Engineer: The target is a DUF1292 domain-containing protein from Paenibacillus: MKIDIGAAGLRHDPEEGYVGNVRFRVEGHPQEYEITLFSKKGKEWEYGLHFAAESGSEERIDEVEAFLEEDDVAFDALIQAALDAENKG

The starting design is a 69-residue minibinder: NPVDMKELFAVFKKVRKIRKKYYTPEIDDLYQRLVYLKTNADPEDEEYQELYFEAMEEAEEVIEKYENQ

Predicted starting complex, target first:
């Protein structure tokens, strides 16, 4: 499964931690996905996956979720995209 | 801060799974509200907090009702 990362953003609140939003496409899928990423201290990350715009195949989004849970490289790439989007001088 | 982001994300995942299995318009509405809350997190905003508590209370009831089915 090949992921093409698009728009990314990250907010950081000293008390609440990090909240990231990353939009991405999967090769062969017509839908765009969005993952919300949360971490209190930037080390352990929670996520929520949904369709970025129009809903699509529930079977396909379930496959994406399973892939992200099993492939640490792909999941870390999404986290890094959010982290890179935080404005750092 | 009254908003628990970790719990919000956990509840979102549970409600999404329930919505897939036991689709109703009420569960879909709850799901969409949870999508909004996680994507537009603003824990210090009073209106956000109110929406959060209403959604989380409803989610708790939905989870209790359907998770053990």
């Amino acid at each position: 499964m090949k992921i093409d990362i698009g728009a990314a953003g990250l907010r950081h609140d000293p008390e609440e931690g990090y909240v990231g939003n990353v939009r991405f496409r999967v090769e062969g899928h017509p839908q765009e996905y969005e993952i919300t990423l949360f971490s209190k201290k930037g080390k352990e990350w929670e996520y929520g996956l949904h369709f970025a715009a129009e809903s699509g195949s529930e079977e396909r989004i379930d496959e994406v979720e399973a892939f992200l849970e099993e492939d640490d490289v792909a999941f870390d790439a999404l986290i890094q995209a959010a982290l890179d989007a935080e404005n750092k001088g | 801060n009254p908003v628990d982001m970790k719990e919000l994300f956990a509840v979102f995942k549970k409600v999404r799974k329930i919505r897939k299995k036991y689709y109703t318009p009420e569960i879909d509405d709850l799901y969409q509200r949870l999508v909004y809350l996680k994507t537009n997190a603003d824990p210090e905003d009073e209106e956000y907090q109110e929406l959060y508590f209403e959604a989380m209370e409803e989610a708790e009831e939905v989870i209790e009702k359907y998770e053990n089915q």

How does it sit?

Analyst: All structures and outcomes here come from computation, not experiment. In the binder's first helix, Phe9 and Phe12 rest on the target's strands, while Arg16, Arg19 and Lys20 pair with an acidic target helix. The binder's second helix adds strand contacts through Val35, Lys38 and Thr39. This design is our initial baseline.

Engineer: How does the Phe12Tyr + Arg16Tyr variant bind compared with the baseline?

Analyst: It is predicted to bind far more weakly, with no reliable pose. Phe12 lies against target Gly48 and Leu49, and Arg16 forms salt bridges with target Glu58, Asp62 and Glu65. Losing that charge or burying a hydroxyl could be responsible.

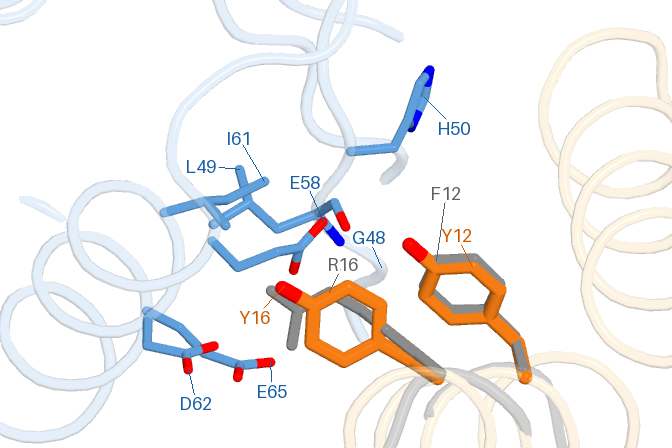
Phe12Tyr + Arg16Tyr overlaid on the baseline pose, with old side chains gray, new ones orange, and target residues, including Leu49 and Asp62, blue. Only one of the repeated predictions is pictured each time, with dashes for its possible hydrogen bonds; the text goes by what most predictions agree on, which may be fewer bonds.

Engineer: How would you describe the impact of Asn40Trp + Pro43His on binding?

Analyst: Negative, the predictions suggest. Asn40 has no steady contact, whereas Trp40's backbone hydrogen-bonds to target Arg11. In the loop, His43 keeps proline's contact with target Glu16 and adds target Asp13. Binder Asn1 loses its hydrogen bond, but the contacts don't clearly explain the decline.

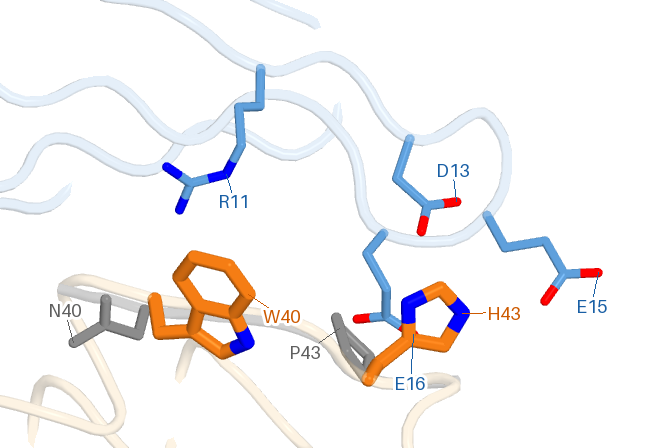
Asn40Trp + Pro43His beside target Arg11, Asp13 and Glu16.

Engineer: Does Lys13Leu + Arg16Lys gain or lose affinity?

Analyst: It loses a great deal of predicted affinity, and its placement is uncertain. Lys13 normally touches target Tyr47. Lysine preserves the charge at 16, but may not span three carboxylates as arginine's broad guanidinium does. Either replacement could be at fault.

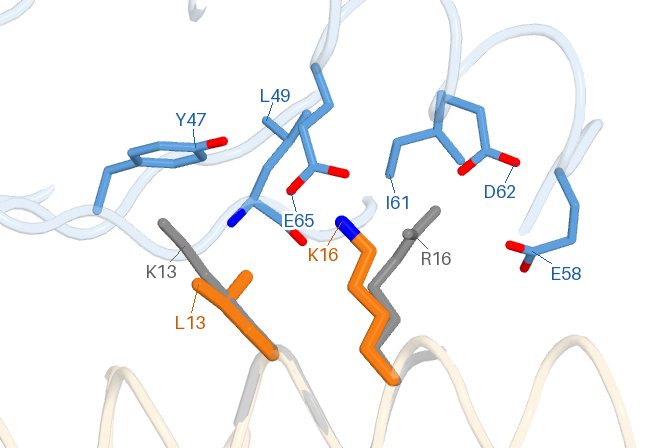
Lys13Leu + Arg16Lys overlaid on the baseline pose near target Tyr47, Glu58, Asp62 and Glu65.

Engineer: Good or bad for binding: Phe12Met + Arg16Tyr?

Analyst: Very bad, as modelled, with no convincing complex. A flexible chain replaces the ring over target Gly48 and Leu49, and tyrosine again cannot supply Arg16's salt bridges. Both losses may matter.

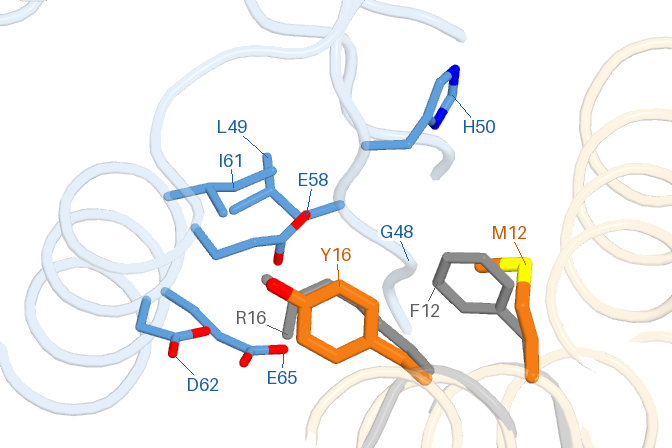
Phe12Met + Arg16Tyr overlaid on the baseline pose near target Gly48, Leu49 and Asp62.

Engineer: After Phe9Gln + Glu44Lys, does binding go down?

Analyst: Yes, predicted binding falls sharply, leaving no dependable pose. Phe9 covers target Thr36, Leu37, Phe38, Glu46 and Tyr47, a patch that polar glutamine probably fills poorly. Any relief of the repulsion between binder Glu44 and target Asp13 and Glu15 seems insufficient.

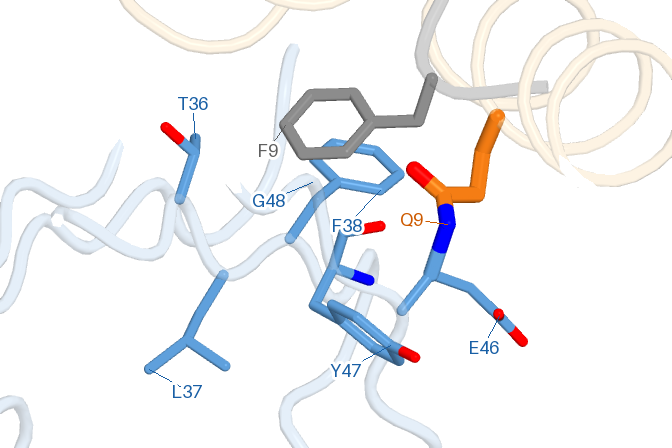
Phe9Gln among target Thr36, Phe38 and Tyr47.

Engineer: Would Met5Phe + Phe9His be a stronger or weaker candidate?

Analyst: Much weaker, by prediction, and it cannot be placed reliably. Met5 and Phe9 both touch target Phe38. Histidine is smaller and more polar than the ring it replaces, while phenylalanine may be too rigid at 5.

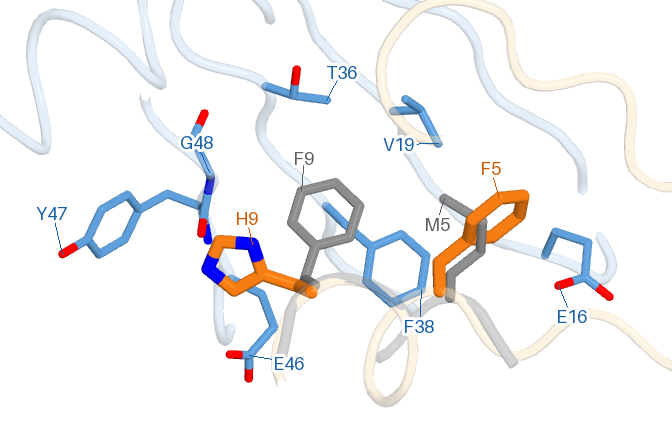
Met5Phe + Phe9His overlaid on the baseline pose near target Thr36 and Phe38.

Engineer: How does Lys6Ile + Lys13Phe bind relative to the baseline?

Analyst: Far more weakly in the model, without a trustworthy pose. These first-helix lysines lie against target Glu46 and Tyr47, respectively. Hydrophobic replacements remove positive charge beside an acidic surface, plausibly reducing attraction.

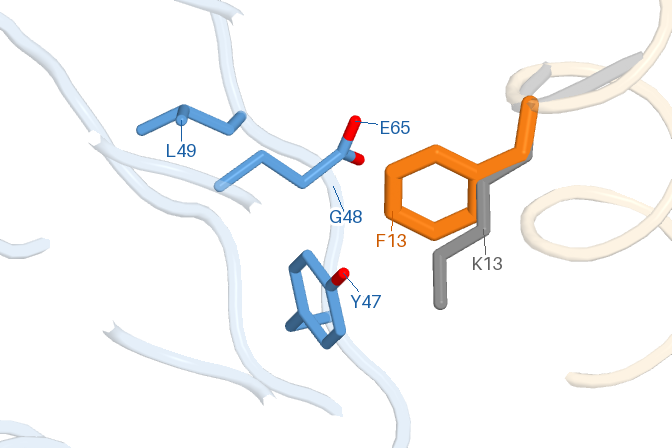
Lys13Phe overlaid on the baseline pose near target Tyr47 and Glu65.

Engineer: What impact does Phe9Leu + Ala41Asp have?

Analyst: A strongly negative one is predicted, and the arrangement is unresolved. Leucine is hydrophobic but lacks Phe9's broad face. Loop residue Ala41 touches target Val19, where a carboxylate may be unwelcome.

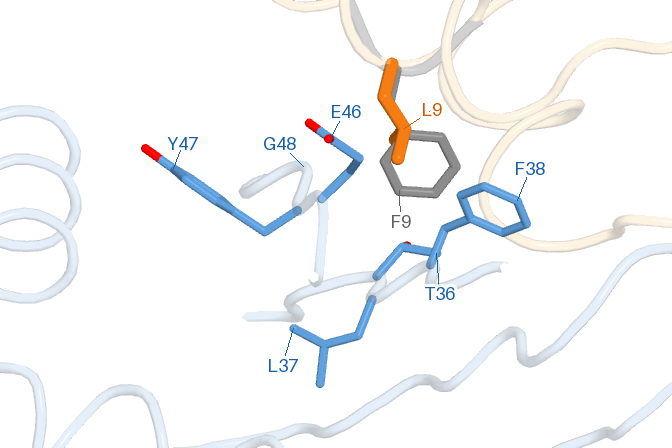
Phe9Leu overlaid on the baseline pose near target Thr36, Phe38 and Tyr47.

Engineer: Is affinity gained or lost with Met5Trp + Ala41Trp?

Analyst: A large loss is expected, and no clear pose emerges. Met5 meets target Phe38, and Ala41 sits by target Val19 and Arg11. A bulky indole could crowd either site.

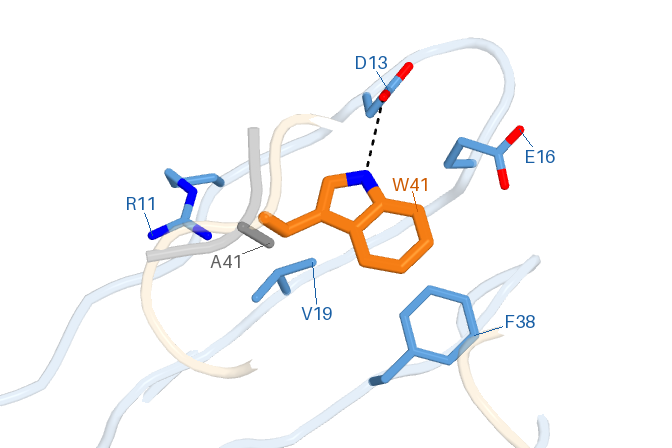
Ala41Trp beside target Arg11, Val19 and Phe38.

Engineer: Is Lys20Thr + Lys38Glu good or bad for binding?

Analyst: Bad, as computed. Position 20 trades a salt bridge with target Asp62 for a hydrogen bond to target Glu58. Glu38 still hydrogen-bonds to target His50, but loses lysine's packing against target Thr36 and Gly48. The added negative charge probably suits this acidic target poorly too.

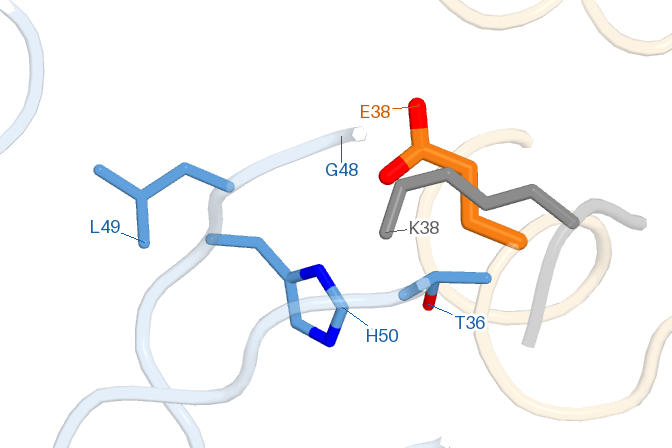
Lys38Glu beside target Thr36, Gly48 and His50.

Engineer: Does binding drop after Val3Leu + Thr39His?

Analyst: Yes, a steep drop is predicted, with no credible pose. Val3 has no steady contact, while Thr39's backbone hydrogen-bonds to target Asn21. Histidine could in principle keep that bond, so the contacts leave this unexplained.

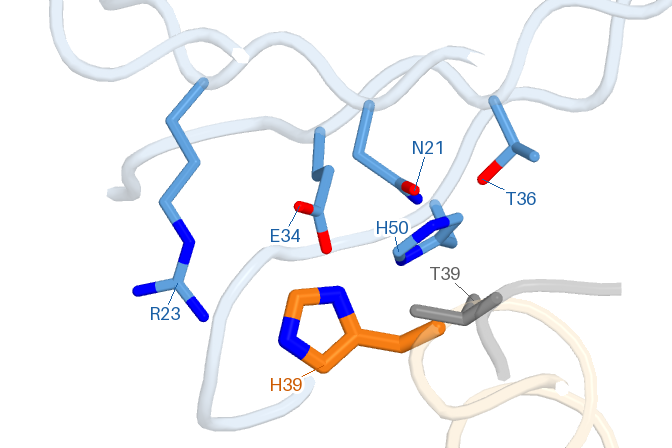
Thr39His beside target Asn21, Arg23 and Glu34.

Engineer: Would Lys38Met + Thr39Lys make a stronger or weaker candidate?

Analyst: Stronger, the prediction says, and it becomes the baseline. Met38 gives up lysine's hydrogen bonds but keeps the packing against target Thr36 and Gly48, perhaps avoiding the cost of burying a charge. Lys39 gains a salt bridge to target Glu34 despite nearby target Arg23, and its backbone bond shifts to target Arg11. Binder Lys17 also picks up target Asp62 and Glu65. Neither replacement can take sole credit.

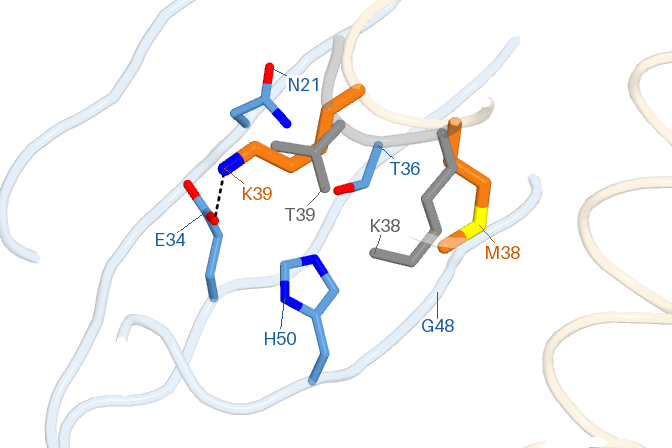
Lys38Met + Thr39Lys beside target Glu34, Thr36 and Gly48.

Engineer: How does Lys20Asp + Glu44Lys bind compared with this baseline?

Analyst: About equally, as modelled, so it isn't kept. Position 20 exchanges its salt bridge for repulsion from target Glu58 and Asp62, while position 44 turns repulsion from target Glu15 into a salt bridge. The effects may cancel.

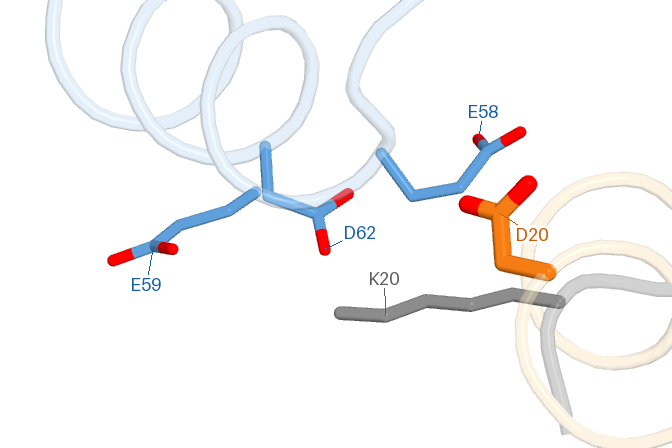
Lys20Asp beside target Glu58, Glu59 and Asp62.

Engineer: How would you describe the impact of Lys13Arg + Val35Ile?

Analyst: Positive, by prediction, and both replacements join the baseline. Arg13 keeps lysine's contact with target Tyr47, adds a hydrogen bond to that residue's backbone, and forms a salt bridge with target Glu46. Ile35 touches target His50 as valine does. Arginine's ability to engage several partners is a plausible cause, though isoleucine may contribute.

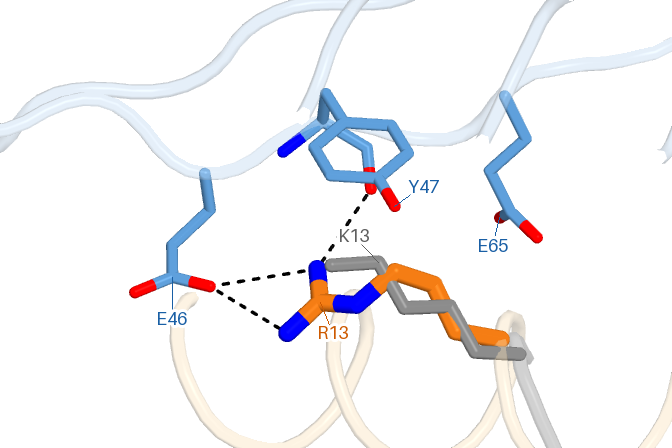
Lys13Arg beside target Glu46, Tyr47 and Glu65.

Engineer: Does Phe12Trp + Lys39Tyr gain or lose affinity?

Analyst: It loses predicted affinity heavily. Trp12 lacks phenylalanine's contact with target His50, and Tyr39 rests against target Asn21 and Glu34 without the salt bridge. Binder Lys17 loses its salt bridges too, suggesting that the larger rings disturb the fit.

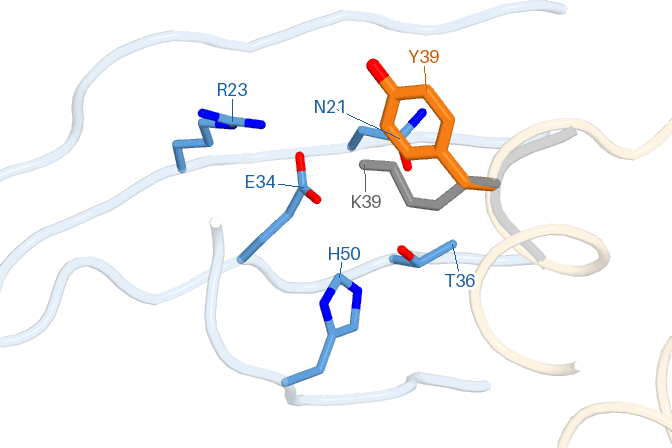
Lys39Tyr beside target Asn21, Arg23 and Glu34.

Engineer: Good or bad for binding: Arg19Lys + Glu44Lys?

Analyst: Neither, in the model, so the baseline stands. Lys19 preserves the salt bridge to target Glu58. Lys44 removes repulsion from target Glu16 and pairs with target Glu15, but a salt bridge from a loop may be worth little.

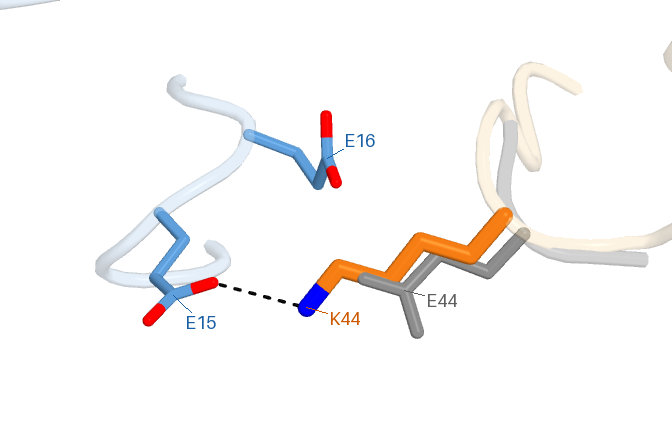
Glu44Lys beside target Glu15 and Glu16.

Engineer: Which design is best overall?

Analyst: The one carrying Lys13Arg + Val35Ile + Lys38Met + Thr39Lys, predicted to bind far better than the start, with a confidently modelled interface: NPVDMKELFAVFRKVRKIRKKYYTPEIDDLYQRLIYLMKNADPEDEEYQELYFEAMEEAEEVIEKYENQ

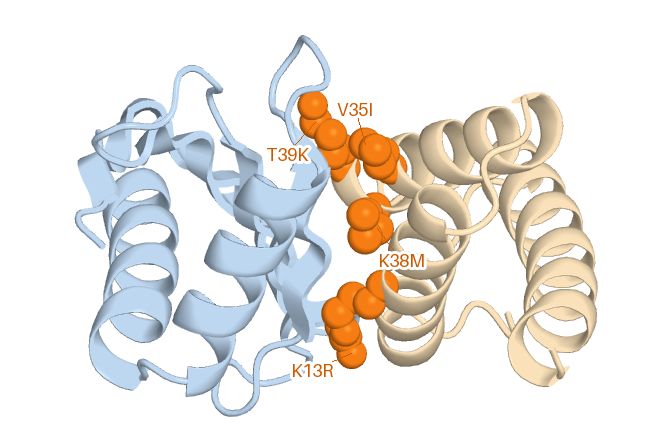
The final complex, with the target pale blue, the binder pale orange, and side chains that differ from the start as orange spheres.

Engineer: What does this target want from a binder?

Analyst: The predictions favor hydrophobic packing on the target's strands, bordered by positive charge. On the binder, that means phenylalanines at 9 and 12, methionines at 5 and 38, an aliphatic residue at 35 and a small one at 41. Arg16, supported by basic residues at 17, 19 and 20, meets the acidic helix, while Arg13 reaches target Glu46 and Lys39 reaches target Glu34.

They disfavor variants that replace Phe9, Phe12 or Arg16, or that put hydrophobic residues at 13, rings at 5 or 39, an acid at 38, or bulk or an acid at 41. Because the replacements come in pairs, each single-position preference remains an inference.